Mutations in a minibinder against a bacterial amino acid dehydrogenase domain

A glycine-rich loop gives a binder few side chains to grip, and its backbone polar groups need partners once water is displaced. This site combines such a loop with a helix bearing both hydrophobic and charged residues. The target is a bacterial glutamate/phenylalanine/leucine/valine/L-tryptophan dehydrogenase dimerisation domain-containing protein, and the binder has 78 residues. All structures and effects on binding described here are computed, not measured.

Target sequence: MDLTIAELGDDLGPSKIVFLRQPTAGLEAFVVVDNVACGPAIGGIRMAPDVTVNEVIRLARAMTLKNAAAGLPHGGGKAGIVGDPSLPSAQKEMLVRAFAQSIRDTHNRPVCAFWRK

Starting binder sequence: SNPELAKRLMELLIEIVELFKKDPEEGRKHEAILASLGDPDDDPENSIILAEEVLENWDMSEELRELIKEIVEVLKKM

This is the structural model for those sequences.
């Protein structure tokens, strides 16, 4: 099935959808930036074993609408991590740190850094 | 949850928003962290872990670093 931006959103957004995987850590995650017309997006992390990109898109839109209704000067976003929130804290920490490393790698890592030794 | 801490958290997040408006390159570099930092109704444990990992390992301006440190302290009280 082909997916288009129109199938994932509307005229308000999302402006950016990021799929993240780190198989060695068992990480599957999503970051959505929905709407930034009023300013950069504020969101949060949802961890759930059945979270989908479509759910994260809906949560990011809820943040956009909540912030707009309150007249706040920022947009809406959301992150989702596939994982059981009842896991022991050490296992949750491993997932969240892998998530942070993956979002770091998308904008702080030089292209082909692995090849430059 | 504690409404005063929730208000303070949102005020700090809005300060980051204002920093990113003044410094669009810093905003582009760190867009994902702000989009992933929590609304006060979220479980603060995951947001604390995220923020601490970012503080330990990311390059950022001193102004942003101090705001994230303050956010961690607020989240720990929640």
């Amino acid at each position: 099935m082909d997916l288009t931006i129109a199938e994932l959103g509307d005229d308000l957004g999302p402006s950016k959808i990021v799929f993240l995987r780190q198989p060695t850590a068992g990480l599957e995650a999503f970051v959505v930036v929905d709407n930034v017309a009023c300013g950069p997006a504020i969101g949060g992390i949802r961890m759930a074993p059945d979270v989908t990109v479509n759910e994260v898109i809906r949560l990011a839109r809820a943040m956009t609408l909540k912030n707009a209704a309150a007249g706040l000067p920022h947009g809406g976003g959301k992150a989702g991590i596939v994982g059981d929130p009842s896991l022991p804290s050490a296992q949750k920490e491993m997932l969240v740190r892998a998530f942070a490393q993956s979002i770091r790698d998308t904008h702080n890592r030089p292209v082909c850094a692995f090849w430059r030794k | 949850s504690n409404p005063e801490l929730a208000k303070r958290l949102m005020e700090l997040l809005i300060e980051i928003v204002e920093l990113f408006k003044k410094d669009p390159e810093e905003g582009r570099k760190h867009e994902a962290i702000l989009a992933s930092l929590g609304d006060p109704d979220d479980d603060p444990e995951n947001s604390i872990i995220l923020a601490e990992e970012v503080l330990e390992n990311w390059d950022m301006s001193e102004e942003l670093r101090e705001l994230i440190k303050e956010i961690v302290e607020v989240l720990k009280k929640m």

In the starting model, the binder's first helix lies against target Pro40, Ile42 and Pro73. Its second helix and the following loop hydrogen-bond to the target backbone between Ala41 and Ile45, and its third helix follows the target helix from Ser89 to Arg104. Each design mutates the working design, meaning the best so far, and is compared with it.

Design 1 changes leucine 37 to methionine, aspartate 41 to glutamate and glutamate 53 to tyrosine, and is predicted to impair binding. Tyr53 touches target Arg97, Ala100 and Gln101 but cannot keep the glutamate's salt bridge to Arg97, and binder Glu56 loses its bridge too. Leaving that arginine unpaired may be the cost, since the other two positions keep their contacts. The starting sequence remains the working design.

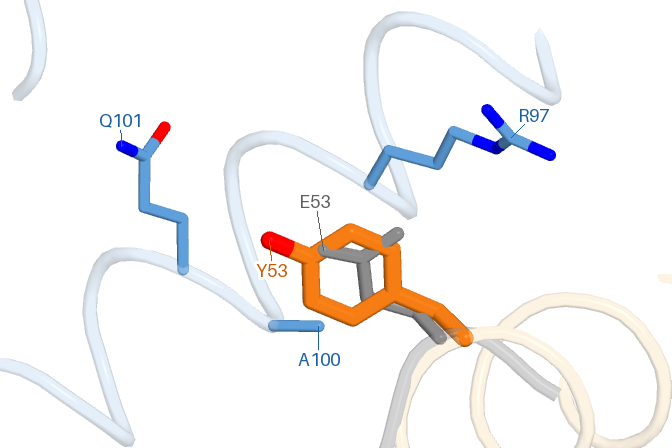
Glutamate 53 to tyrosine near target Arg97, Ala100 and Gln101, with the old side chain gray, the new one orange and target residues blue. Each close-up shows one of several predicted models, with close polar atoms joined by dashes; the discussion ignores those that don't recur across predictions.

Design 2 combines alanine 32 to aspartate, asparagine 46 to aspartate and tryptophan 58 to tyrosine. The modelled interface improves. Asp32 retains contact with target Ile103, reaches Val31 and forms a salt bridge with Lys16, while Tyr58 donates or accepts hydrogen bonds at the backbone of target Ala100 and Arg104. Asp46 still touches target Val96. The new polar pairings plausibly help, though their shares are unknown. All three mutations enter the working design.

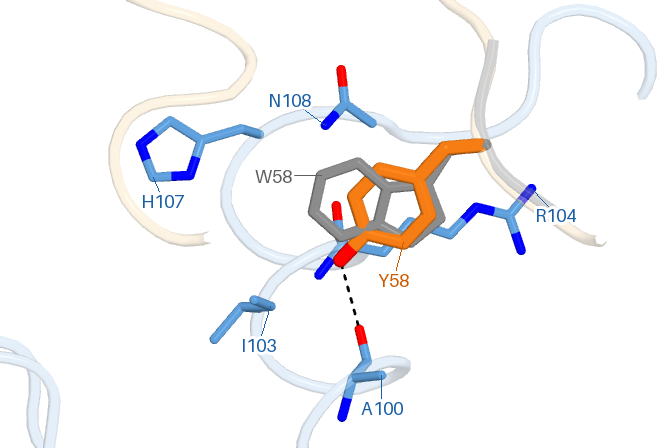
Tryptophan 58 to tyrosine beside target Ala100, Ile103 and Arg104.

Design 3 carries leucine 13 to glutamate, phenylalanine 20 to leucine, glutamate 31 to glycine and aspartate 46 to phenylalanine, and the predicted effect is strongly negative. Gly31 gives up the salt bridge to target Lys16 and the contact with Val33, and Glu13 puts a charge against hydrophobic target Ile42. Leu20 still meets target Pro40. The losses apparently outweigh Phe46's added contacts with target Met47 and Lys92, and the design is discarded.

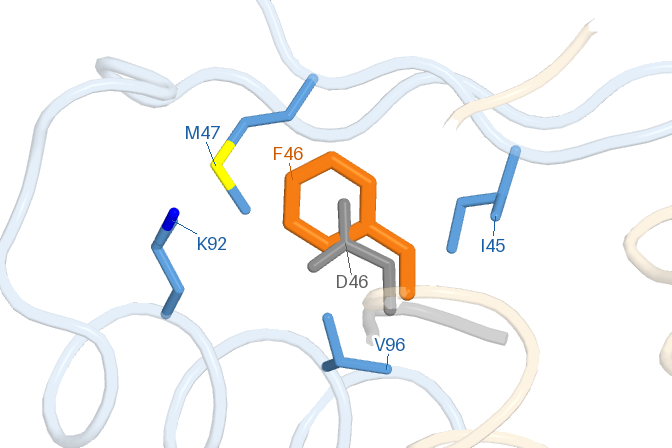
Aspartate 46 to phenylalanine among target Ile45, Met47, Lys92 and Val96.

Design 4, with leucine 13 to tryptophan, lysine 21 to glutamate, arginine 28 to histidine and aspartate 32 to alanine, is predicted to be highly damaging. Lys21 donates hydrogen bonds to the backbone of target Cys38 and Pro73, which a carboxylate cannot do. Ala32 loses the bridge to target Lys16 and only grazes Val31 and Ile103. Either loss could matter, whereas Trp13 keeps its contact and position 28 has none to lose. Nothing is retained.

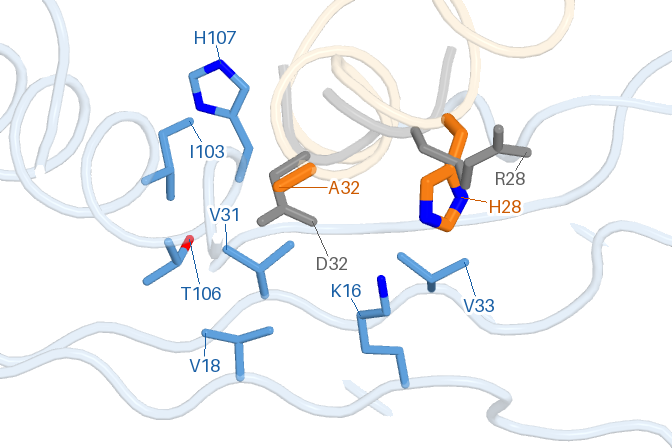
Aspartate 32 to alanine and arginine 28 to histidine, with target Lys16, Val31, Ile103 and His107.

Design 5 introduces lysine 21 to phenylalanine, histidine 30 to serine, glycine 38 to leucine and aspartate 46 to isoleucine. The modelled interface deteriorates sharply, and the binder cannot be placed reliably. New contacts are therefore unknown, but phenylalanine lacks the lysine's hydrogen-bonding amine, and leucine may crowd the spot where binder Gly38 skirts target Ile42 to Gly44. The working design stands.

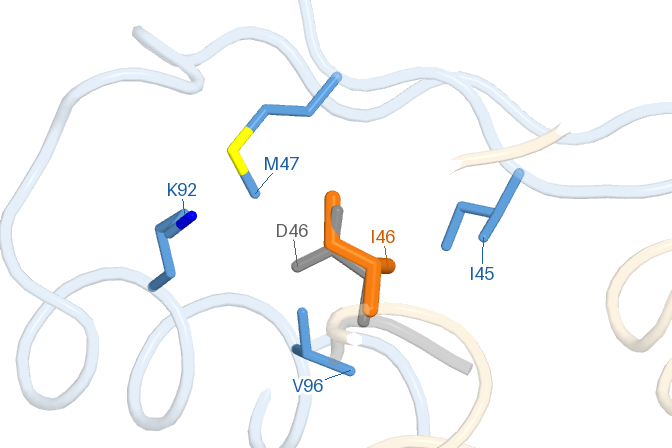
Aspartate 46 to isoleucine, with target Ile45, Met47, Lys92 and Val96.

In design 6, arginine 28 to lysine, aspartate 39 to serine, aspartate 42 to methionine and leucine 50 to isoleucine are predicted to impair binding severely. Leu50 rests against target Phe99 and Ala100, whereas the β-branched Ile50 touches Val96 instead, and binder Asp32 loses its hydrophobic neighbours. A poorer fit along the target helix may be responsible, uncompensated by Ser39's backbone bond to target Gly43 or Met42's contact with Ile45. The set is dropped.

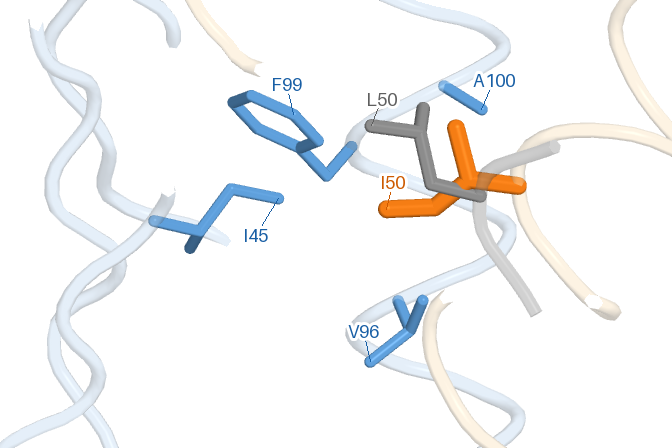
Leucine 50 to isoleucine beside target Val96, Phe99 and Ala100.

Design 7 changes glutamate 31 to alanine, leucine 37 to phenylalanine and leucine 50 to arginine, with a strongly negative predicted effect. No dependable binding geometry emerges. Alanine cannot pair with target Lys16, and arginine would bring a long, charged side chain to the hydrophobic patch at target Phe99 and Ala100. Both are possible causes, and the working design is unchanged.

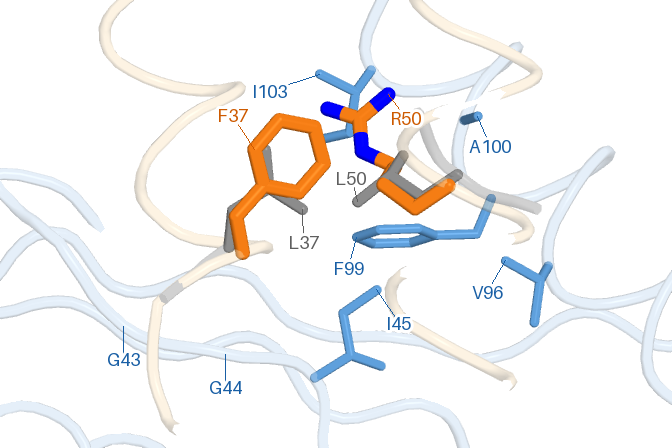
Leucine 50 to arginine and leucine 37 to phenylalanine, with target Gly43, Gly44, Phe99 and Ala100.

Design 8 combines aspartate 39 to asparagine, glutamate 45 to asparagine and aspartate 46 to tyrosine, and is predicted to be neutral. Asn45 relinquishes the hydrogen bond to target Ser89 and the salt bridge to Lys92, while Tyr46 spreads over target Ile45, Met47, Lys92 and Val96. Gains and losses may cancel. Binder Glu56 also loses its bridge to target Arg97, suggesting that this pairing is dispensable. The design is not adopted.

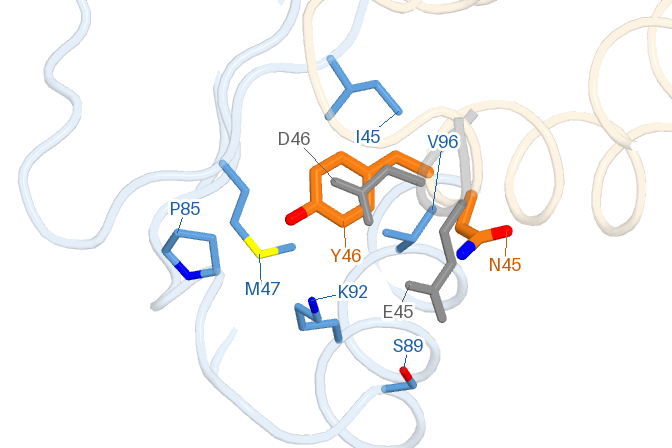
Aspartate 46 to tyrosine and glutamate 45 to asparagine near target Met47, Ser89, Lys92 and Val96.

Design 9 pairs isoleucine 33 to tyrosine with tyrosine 58 to tryptophan and is predicted to be beneficial. The restored Trp58 trades the tyrosine's hydrogen bonds for contact with target Ile103 as well as Arg104, while Tyr33 touches Ile103 more lightly than the isoleucine does. The broad indole may cover this surface better, hinting that design 2 gains through its other mutations. Both changes are carried forward.

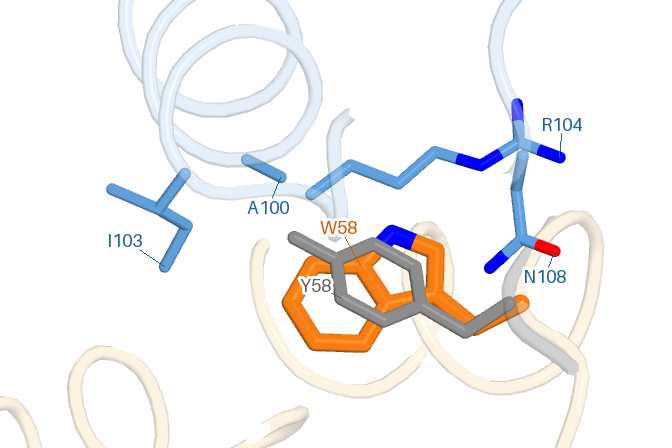
Tyrosine 58 to tryptophan beside target Ala100, Ile103 and Arg104.

Design 10 carries aspartate 32 to glycine, aspartate 43 to proline, glutamate 56 to lysine and tryptophan 58 to phenylalanine. It is predicted to be strongly deleterious. The first three mutations remove salt bridges to target Lys16, Lys92 and Arg97, respectively, and Lys56 adds positive charge near that basic surface. Phe58 preserves the aromatic contact, so lost charge complementarity is the likelier explanation. None is kept.

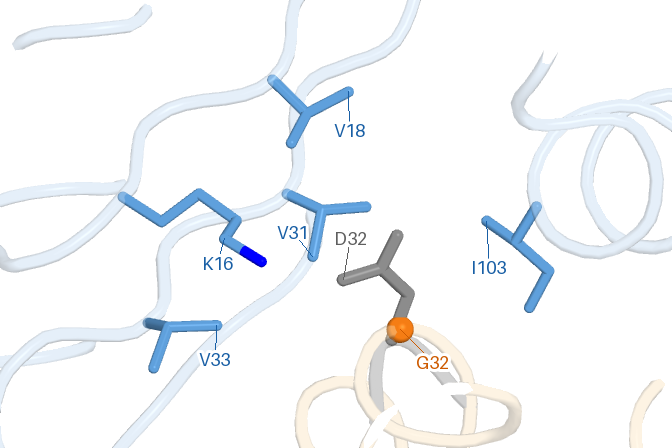
Aspartate 32 to glycine, with target Lys16, Val31 and Ile103.

Design 11 makes the mutations aspartate 32 to glycine, tyrosine 33 to isoleucine and aspartate 46 to alanine, and the modelled interface deteriorates greatly. Gly32 again forfeits target Lys16 and Val31, and glycine may also loosen the binder's helix. Ala46 exchanges a bridge to target Lys92 and contact with Val96 for contact with Ile45. Binder Leu37 loses its backbone bonds to the target loop, although neighbours form others. The design is set aside.

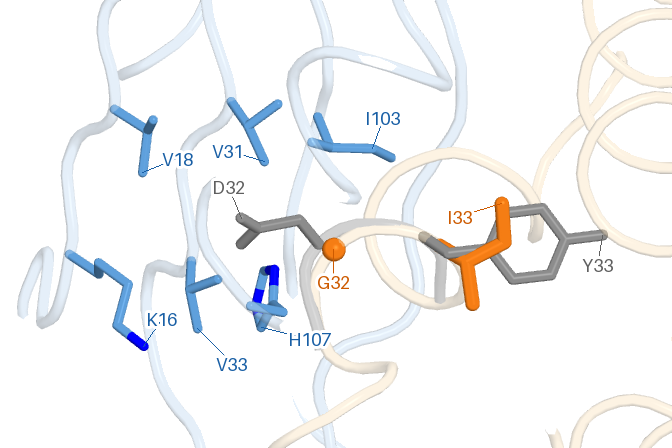
Aspartate 32 to glycine and tyrosine 33 to isoleucine, with target Lys16, Val31, Ile103 and His107.

In design 12, leucine 34 to tryptophan and glycine 38 to arginine are predicted to be very damaging. Both new residues bond to the backbone of target Gly43, but Trp34 lacks the leucine's contacts with target Ala41 and Ile42. Binder Val17 also leaves target Ile42, and binder Lys21 parts from Cys38 and Pro40. The added bulk seems to disturb the fit around the loop, and both mutations are rejected.

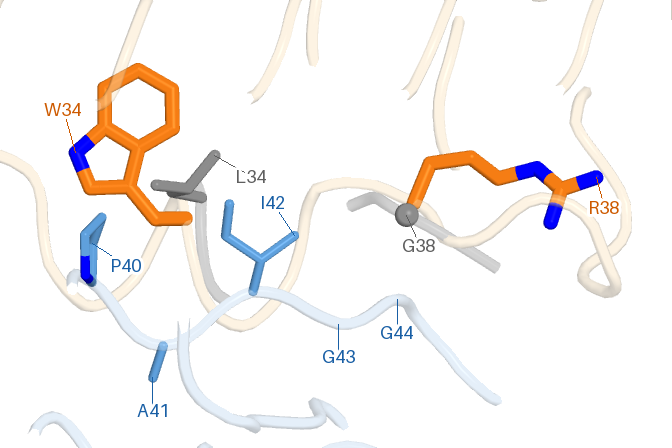
Leucine 34 to tryptophan and glycine 38 to arginine along target Pro40 to Gly44.

Design 13 introduces lysine 29 to glutamate, histidine 30 to phenylalanine, aspartate 46 to alanine and leucine 64 to alanine. The predicted effect is positive. The mutated residues' contacts do not explain it: Ala46 loses the bridge to target Lys92, and the other three have no persistent partner. Binder Met10 and Ile14 gain contact with target Leu72, and Ile14 with Pro73, perhaps through a shift of the first helix. This becomes the working design, and it suggests that Ala46 is not the main liability in design 11.

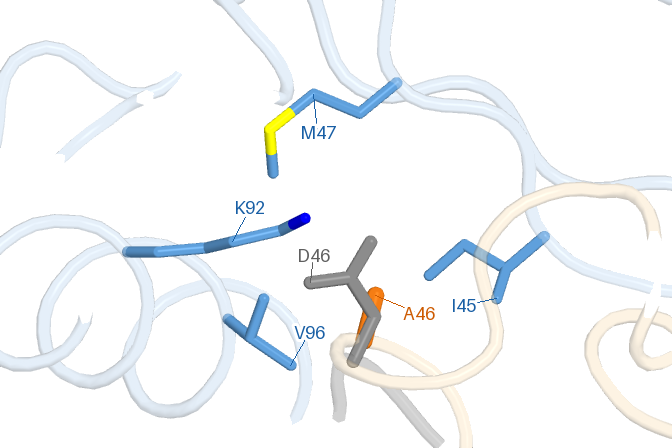
Aspartate 46 to alanine among target Ile45, Met47, Lys92 and Val96.

Design 14, leucine 37 to methionine with glutamate 52 to tyrosine, is predicted to be tolerated, with essentially no change. Met37 keeps the backbone bond to target Gly43 but not that to Gly44, and Tyr52 only brushes target Arg97. Position 37 binds through its main chain, which may explain why a similar side chain makes little difference. The working design stays.

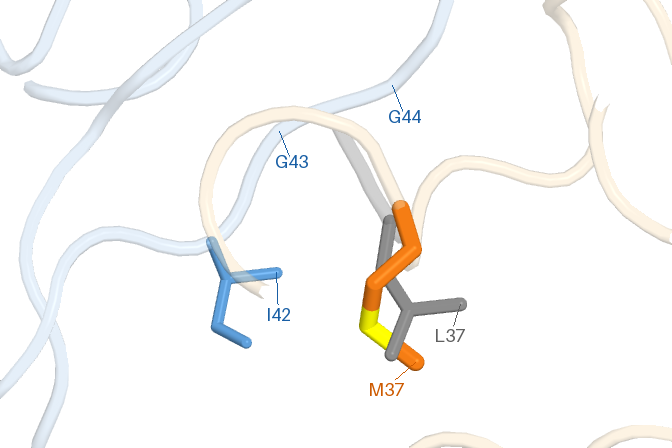
Leucine 37 to methionine beside target Ile42, Gly43 and Gly44.

Design 15 changes aspartate 32 to leucine, asparagine 57 to glycine and aspartate 59 to proline, and is predicted to be neutral. Leu32 loses the bridge to target Lys16 but touches Val18 and Thr106 in addition to Val31 and Ile103, so hydrophobic contact can apparently substitute for charge here. Gly57 preserves the backbone hydrogen bond to target Arg104, which Pro59 grazes. These mutations are not carried forward.

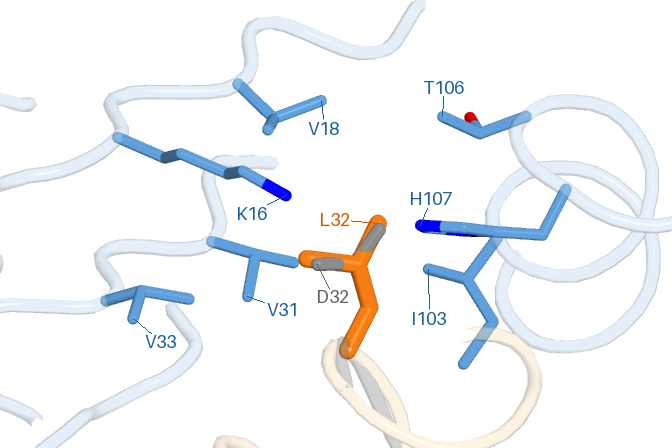
Aspartate 32 to leucine among target Lys16, Val18, Val31, Ile103 and Thr106.

Design 16 combines valine 17 to asparagine, leucine 34 to phenylalanine, serine 47 to asparagine and tryptophan 58 to aspartate. It is predicted to impair binding greatly. Asn17 hydrogen-bonds to target Pro73 and His74 but leaves Ile42, Phe34 leaves target Pro40, and Asp58 loses the tryptophan's cover of target Ile103. Binder Lys21 also loses its hydrogen bonds. The new polar contacts seem a poor exchange, and the design is discarded.

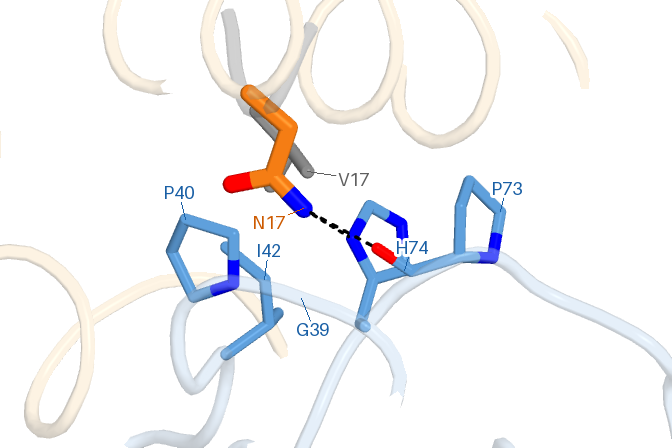
Valine 17 to asparagine near target Pro40, Ile42, Pro73 and His74.

With alanine 35 to asparagine, leucine 37 to alanine and aspartate 42 to serine in design 17, the modelled interface deteriorates markedly. Ala35 makes backbone bonds to target Ala41, Gly44 and Lys78, all of which Asn35 loses while touching target Val33. Ala37 loses the bond to target Gly44, and Ser42 the salt bridge to Lys78. Position 35 may be too confined for a larger, polar residue. The working design is retained.

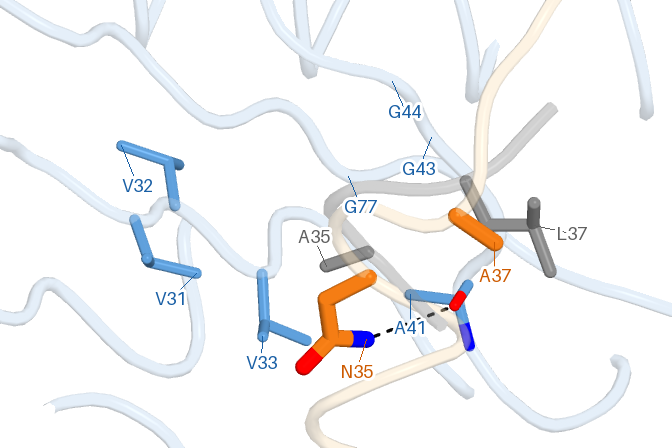
Alanine 35 to asparagine and leucine 37 to alanine, with target Val33, Ala41, Gly43 and Gly44.

Design 18 carries alanine 35 to serine, isoleucine 49 to asparagine and glutamate 53 to glutamine, and is predicted to be highly deleterious. The binder's position becomes too uncertain to assign contacts. Serine adds a hydroxyl beside the backbone pairing, asparagine replaces a hydrophobic partner of target Val96, and glutamine cannot form a salt bridge with target Arg97. Any of these could contribute, and none is kept.

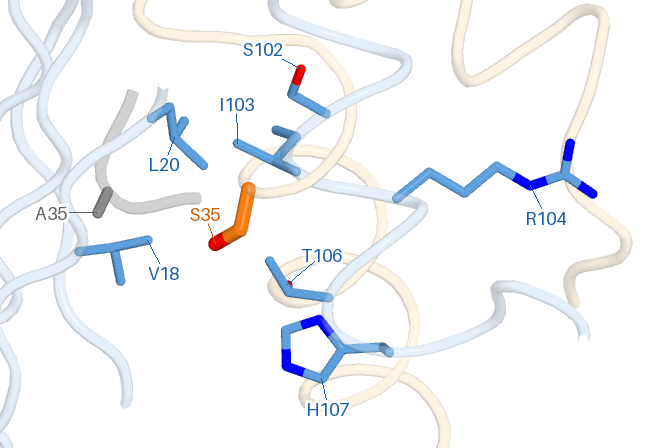
Alanine 35 to serine, laid onto the earlier design's pose, with target Val18, Leu20, Ile103 and Thr106.

Design 13 is the best overall, with a confidently modelled interface predicted to be far better than the starting one. It differs from the start at Glu29, Phe30, Asp32, Tyr33, Ala46 and Ala64.

Final binder sequence: SNPELAKRLMELLIEIVELFKKDPEEGREFEDYLASLGDPDDDPEASIILAEEVLENWDMSEEARELIKEIVEVLKKM

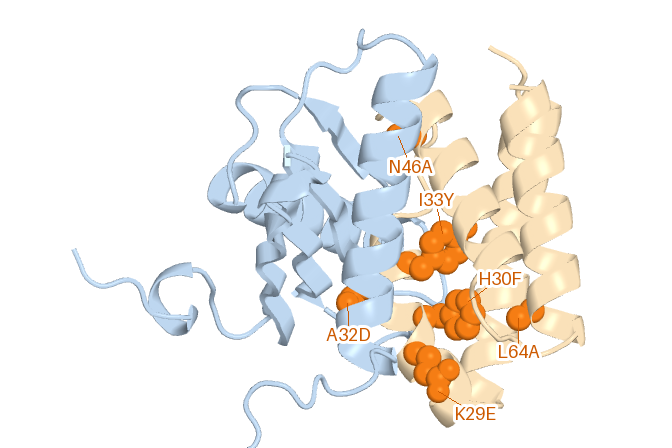
The final complex, with the target pale blue, the binder pale orange and side chains that differ from the start as orange spheres.

Because the mutations come in groups, the preferences of individual positions remain inferences. The predictions favor a binder whose main chain at positions 35 to 39 pairs with the target's glycine-rich loop, with small residues at 35 and 38. They favor aliphatic residues at 13, 17 and 34 against target Pro40 and Ile42, and a lysine at 21 to reach the target backbone. Along the target helix, they favor Ile49 against Val96, Leu50 against Phe99 and Ala100, and Trp58 over Ile103 and Arg104.

Binder glutamates at 31 and 53 suit target Lys16 and Arg97. Position 32 fares best with a side chain long enough to reach target Val31, whether aspartate or leucine, while position 46 accommodates residues as different as alanine and tyrosine. The predictions disfavor added bulk beside the loop, polar or charged residues on the hydrophobic patches, shrinking positions 31 or 32, and replacing Lys21.